A binder for the bacterial ThiamineS protein has to cover a chemically mixed surface. Aromatic and aliphatic side chains spread across the target's strands and a neighboring helical segment, with charged groups and exposed loop backbone close by. The problem is to bury the oily parts without stranding polar groups away from water.

Target sequence: MGTIELRGFGPLQKKLLEKGYSFPATVEIEENLTGYALLERLDISKNQVEAVFINGIVEGLSHPISPGDRVALLPPGTPGPYRVFLGIIQKKES

The starting binder is a 63-residue, three-helix miniprotein: SSESEEEARELIKEMARHFKEKGYTKEELRRAYYKFIGEHRGEFSEEDLREIKKVLEEMLKLL

Predicted starting complex, target first:
Amino acid sequence: MGTIELRGFGPLQKKLLEKGYSFPATVEIEENLTGYALLERLDISKNQVEAVFINGIVEGLSHPISPGDRVALLPPGTPGPYRVFLGIIQKKES
Amino acid sequence: SSESEEEARELIKEMARHFKEKGYTKEELRRAYYKFIGEHRGEFSEEDLREIKKVLEEMLKLL
């Protein structure tokens, strides 16, 4: 068992605040937790997340999350200026 | 609001770290930016473009 540092943006931050988390949130996890399992624990639908940053790197929801990680969750329709750069990131990785 | 600004700064840092980890130079990121904007011409208002340019400049400082 350990913790991660979690940030949700936009609607995801609001949802995390409703659950009593701060920005950033400290979330307890077991080892071998996936992004999917993390979202389920947080009551966040995968459709509410467009991208996951793990330690500064965009990863898929199947990627393992371990104690000590920094995790950021971006919602669909990420606001204006950031959409451009997220698009560049996603195109290069396809 | 100040909370919104903090969110924005943290997101910029995460994206800049991604480009840095992928080995982008400032010139490469600027080039990718203009290519993307050119390919999506007409999808952005002038106000959007000003905001996007500010984000680019902040990210370039972090590379």

All structures and outcomes here are computed, not measured. Each mutant is compared with the parent sequence, meaning the best design so far, and only an improvement replaces that parent. Mutations are always in the binder.

With isoleucine in place of Met59, predicted binding comes out about equal to the parent's. Both side chains reach from the third helix to the target's Phe85, so either nonpolar shape seems adequate. Methionine stays.

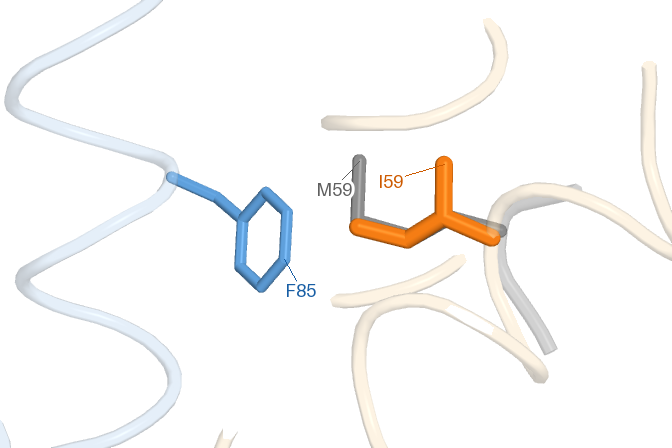
Isoleucine (orange) in place of Met59 (gray), with the target's Phe85 (blue). Throughout, dashed lines are the polar contacts of just the one model drawn; the description keeps to bonds found in a majority of the models.

If phenylalanine is put in place of Leu29 and tryptophan in place of Phe36, binding is expected to be poorer. In the parent's second helix, Leu29 touches target Phe85, while Phe36 lies against target Val84, Gly87 and Ile88. The mutant cannot be placed reliably on the target. Crowding is plausible, since both side chains grow, but neither mutation can be singled out.

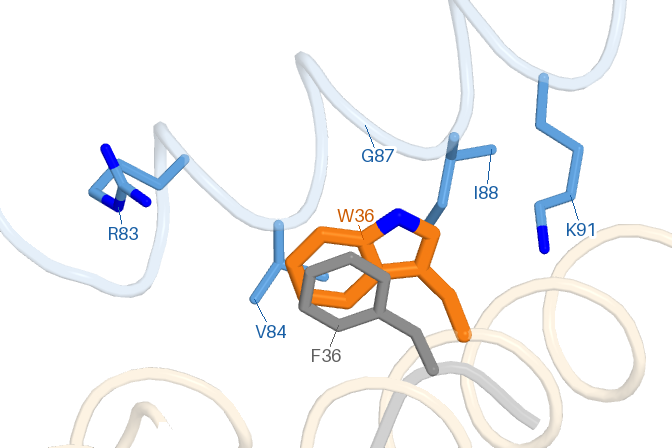
Tryptophan in place of Phe36, with target Val84, Gly87 and Ile88.

For the mutant with lysine in place of Glu21, predicted binding strength grows. The glutamate, on the first helix, has no lasting contact with the target. Lysine hydrogen-bonds to the backbone of target Asn55 and rests against target Ile57, which probably suits its amino tip and long hydrocarbon stem. The binder's Met15 also shifts from target Phe85 to Leu86. Lys21 joins the parent sequence.

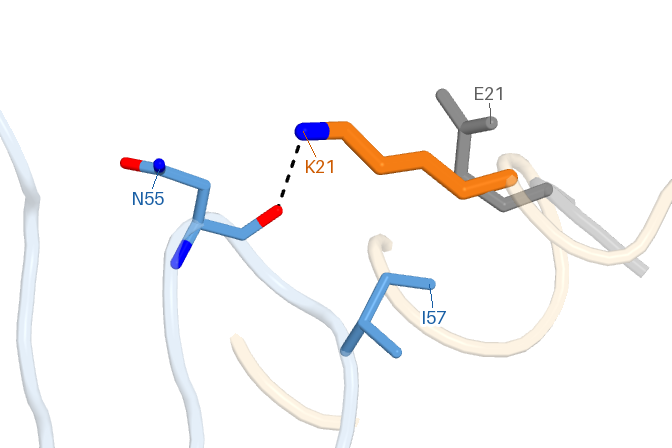
Lysine in place of Glu21, with target Asn55 and Ile57.

With methionine in place of Glu10 and phenylalanine in place of Tyr24, modelled binding comes out far weaker. Glu10, on the first helix, forms a salt bridge with target Arg7 and touches target Phe9 and Phe23, whereas the loop residue Tyr24 has no consistent contact in this parent. No dependable complex emerges for the mutant. The lost charge pair is the natural suspect, though the double mutation leaves this unproven.

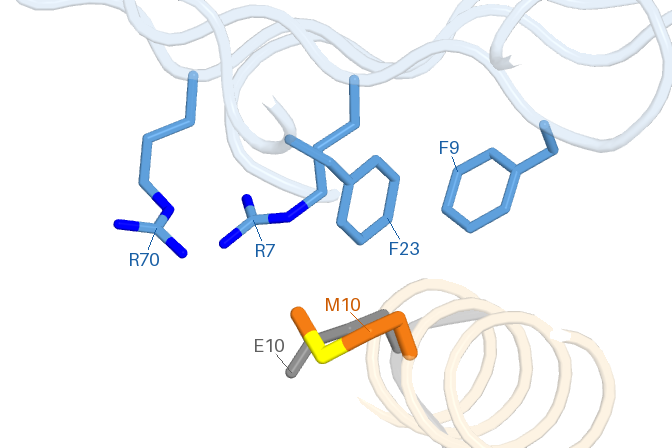
Methionine in place of Glu10, with target Arg7, Phe9 and Phe23.

If arginine is put in place of Glu14, binding is expected to be far poorer. Glu14, a helical turn beyond Glu10, pairs with target Arg70 and lies against target Phe53 and Ala72. The mutant's position is uncertain, but reversing the charge presumably turns attraction into repulsion.

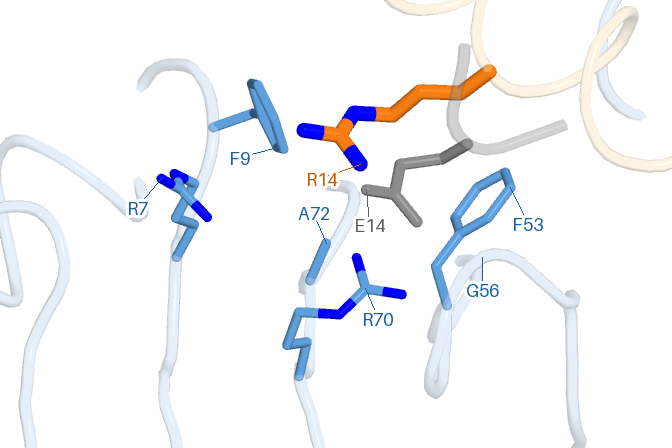
Arginine in place of Glu14, with target Phe53, Arg70 and Ala72.

For the mutant with tyrosine in place of Phe36, predicted binding strength holds steady. The new ring meets the same target residues, Val84, Gly87 and Ile88, so its hydroxyl appears tolerated without adding anything. The parent keeps phenylalanine.

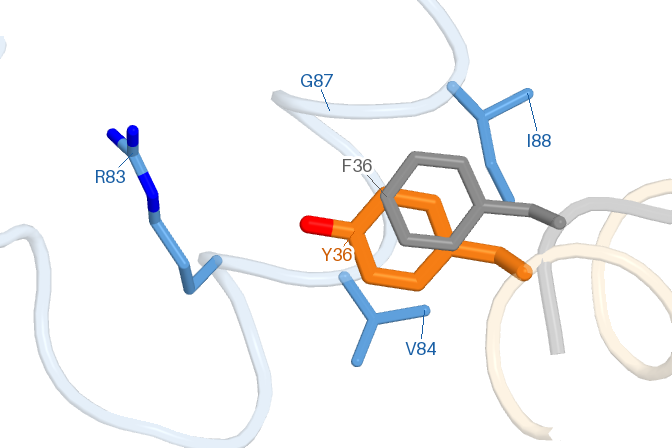
Tyrosine in place of Phe36, with target Val84, Gly87 and Ile88.

With tyrosine in place of Arg17, computed binding comes out about the same. This first-helix arginine touches target Gly56 and sits near the similarly charged target Arg70. Tyrosine removes that charge and adds contact with target Asn55, but the binder's His18 and Lys21 lose hydrogen bonds to the backbone of target Val58 and Asn55, respectively. Gains and losses may cancel, and the mutation is not kept.

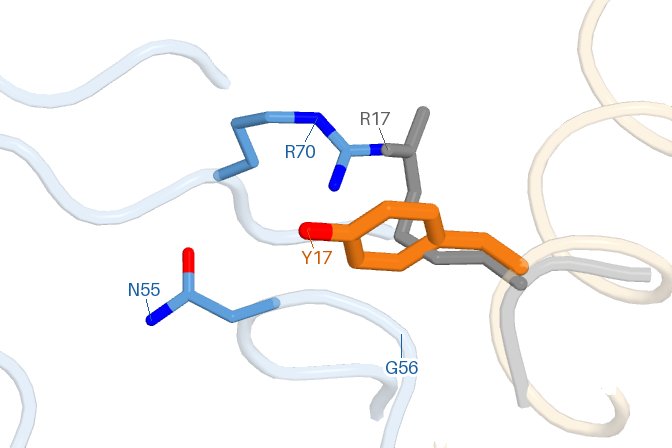
Tyrosine in place of Arg17, with target Asn55, Gly56 and Arg70.

If aspartate is put in place of Glu14, binding is predicted to be poorer. Aspartate keeps the negative charge and still touches target Phe53, but it loses the salt bridge to target Arg70 and the contact with target Ala72. It is one methylene shorter, which suggests that reach matters here as well as charge.

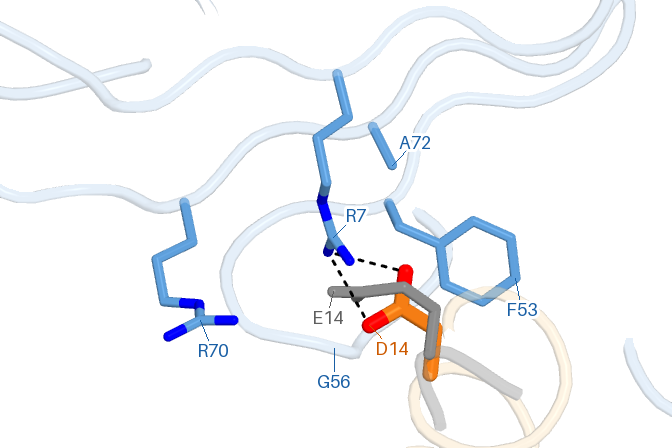
Aspartate in place of Glu14, with target Phe53, Arg70 and Ala72.

For isoleucine in place of Met59, now in the parent carrying Lys21, predicted binding strength is essentially unchanged. Either residue again touches target Phe85, and methionine again stays.

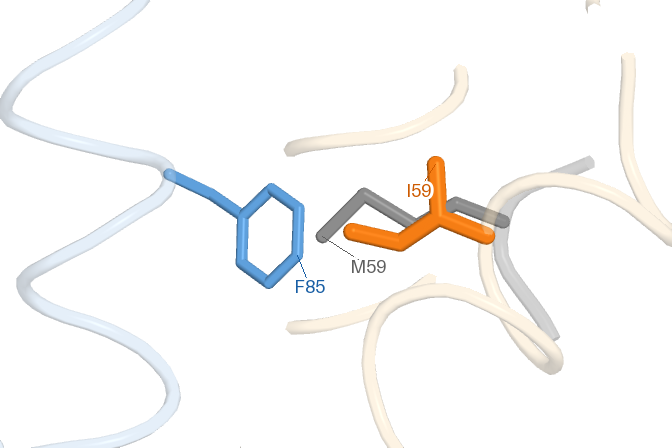
Isoleucine in place of Met59, with target Phe85.

With phenylalanine in place of Met15, predicted binding comes out far stronger. From the middle of the first helix, methionine reaches target Tyr82, Leu86 and Ile89. Phenylalanine keeps these and adds target Phe53, Leu74 and Phe85, spanning the strands and the helical segment. A broad, rigid ring probably fills this aromatic-rich hollow more completely than a slender, flexible chain, and it has less freedom to lose on burial. Phe15 is carried forward.

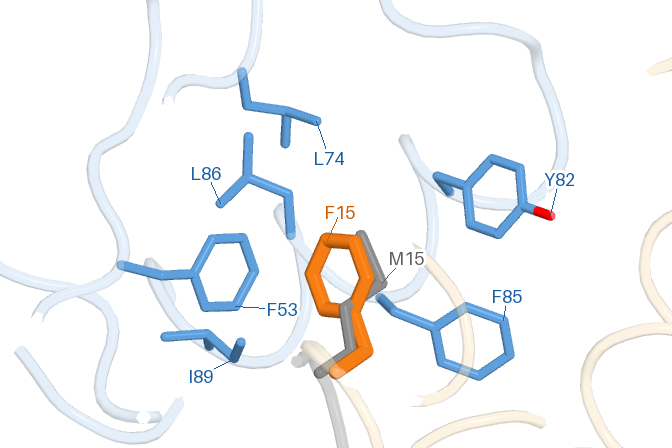
Phenylalanine in place of Met15, with target Phe53, Leu74, Tyr82, Phe85, Leu86 and Ile89.

If methionine is put in place of Arg17, binding is expected to be better. Methionine preserves the contact with target Gly56 without holding a positive charge near target Arg70. Relief of repulsion may help, but tyrosine also removes the charge and brings no gain in an earlier parent, so side-chain shape or the surrounding sequence probably matters too. Met17 enters the parent sequence.

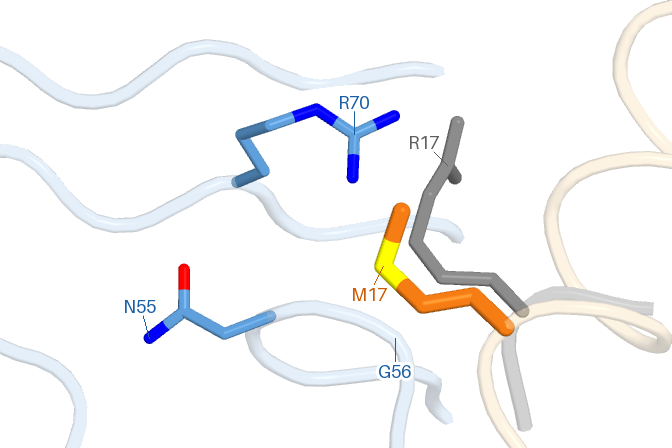
Methionine in place of Arg17, with target Asn55, Gly56 and Arg70.

For the mutant with phenylalanine in place of Glu3 and alanine in place of Ile52, modelled binding strength grows. Glu3, in the loop before the first helix, only grazes target Gln13, whereas phenylalanine settles among target Phe9, Gly10, Thr78, Pro79 and Tyr82. On the third helix, alanine keeps isoleucine's contact with target Pro81 but gives up target Val84. The newly covered surface is an appealing explanation, although the two effects cannot be separated. Both mutations are kept.

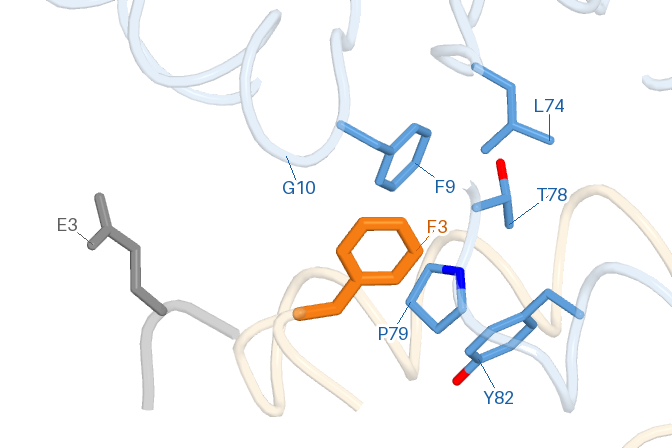
Phenylalanine in place of Glu3, with the old binder overlaid on the new pose beside target Phe9, Gly10, Thr78, Pro79 and Tyr82.

With leucine in place of Phe3, predicted binding comes out about level with the parent's. Leucine retains target Phe9, Pro79 and Tyr82 while letting go of Gly10 and Thr78. An aromatic ring therefore seems optional here, though Phe3 remains.

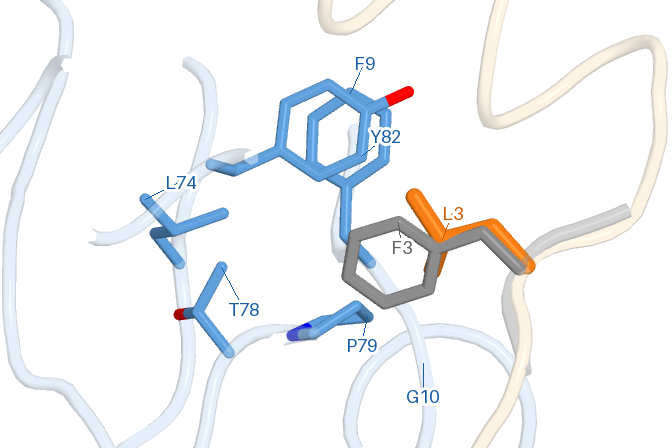
Leucine in place of Phe3, with target Phe9, Pro79 and Tyr82.

If tryptophan is put in place of His18 and phenylalanine in place of Ile37, binding is expected to be far poorer. His18, on the first helix, makes a backbone-to-backbone hydrogen bond with target Gly56, bonds to the backbone of target Val58 and nestles against target Ile57, Val58 and Ile89. Tryptophan stays in that neighborhood but loses both bonds. On the second helix, Ile37 touches target Val84, while phenylalanine finds no stable partner. Either enlargement could be disturbing a close fit.

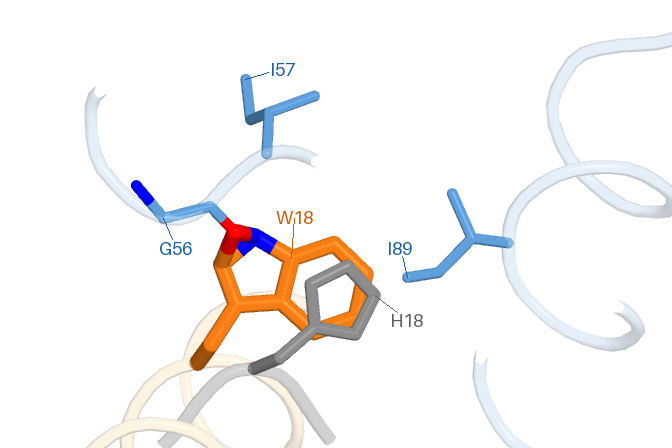
Tryptophan in place of His18, with the old binder overlaid on the new pose beside target Gly56, Ile57 and Ile89.

For the mutant with lysine in place of Phe19, predicted binding strength shrinks sharply. This first-helix ring lies against target Phe85, Ile88 and Ile89, and lysine holds none of them. Those side chains offer a charged amine nothing in exchange for its water, which likely explains the loss. Lysine at position 21, by contrast, has a backbone partner for its tip.

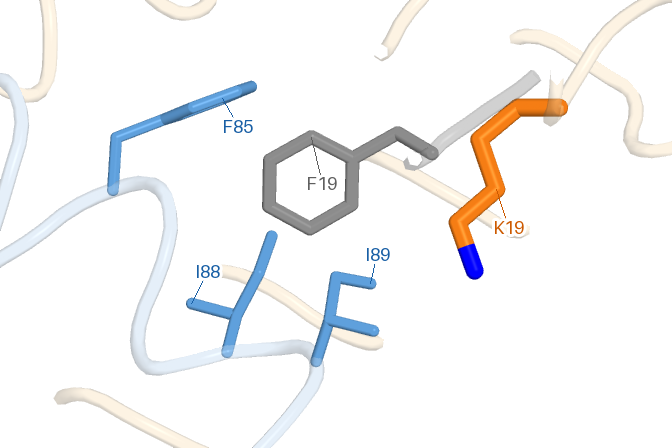
Lysine in place of Phe19, with target Phe85, Ile88 and Ile89.

With tryptophan in place of both Phe15 and Phe44, computed binding comes out far weaker. Trp15 still meets target Phe53, Tyr82, Phe85 and Leu86 but loses Leu74 and Ile89. In the loop after the second helix, Trp44 keeps target Val84 and trades target Arg83 for Gly80. The larger ring may fit the hollow around position 15 poorly, but position 44 could share the blame.

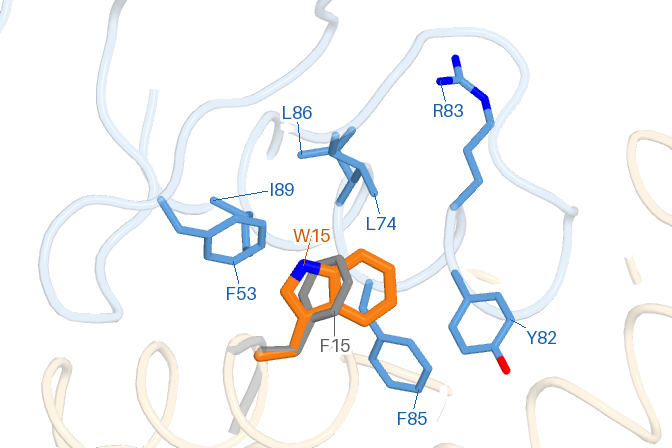
Tryptophan in place of Phe15, with target Phe53, Leu74, Tyr82, Phe85, Leu86 and Ile89.

The best design of the series carries Phe3, Phe15, Met17, Lys21 and Ala52, and is predicted to bind far more strongly than the starting binder.

Its sequence is: SSFSEEEARELIKEFAMHFKKKGYTKEELRRAYYKFIGEHRGEFSEEDLREAKKVLEEMLKLL

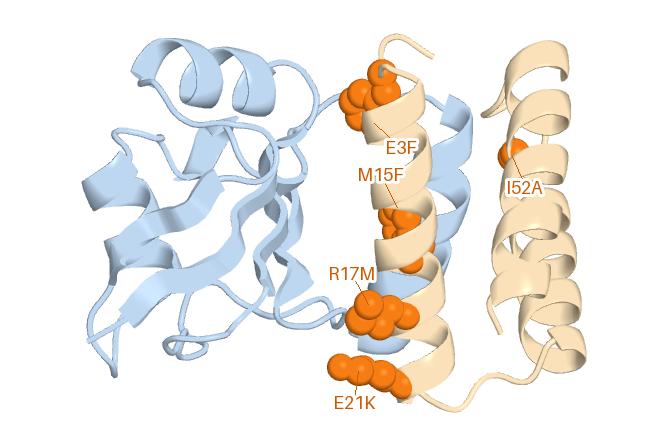
The whole final complex, with the target in pale blue, the binder in pale orange and side chains that differ from the start as orange spheres.

The predictions favor a binder whose first helix supplies both a nonpolar core and well-placed polar partners. For the core, they favor phenylalanine at position 15, between the target's strands and helical segment, and at position 19, against target Phe85, Ile88 and Ile89. Beside it, they favor glutamate at 14 for target Arg70, and probably at 10 for target Arg7. Along the target's stretch from Asn55 to Val58, the preferred binder residues are methionine at 17, lysine at 21 and, less certainly, histidine at 18, the last two hydrogen-bonding to backbone.

Other binder positions allow some choice: phenylalanine or leucine at 3 (both modelled alongside alanine at 52), phenylalanine or tyrosine at 36, and methionine or isoleucine at 59. The predictions argue against reversing or shortening the acid at 14 and against lysine at 19. They also suggest caution with extra bulk where the binder already fits, since every tryptophan mutant fares worse, although each carries a second mutation.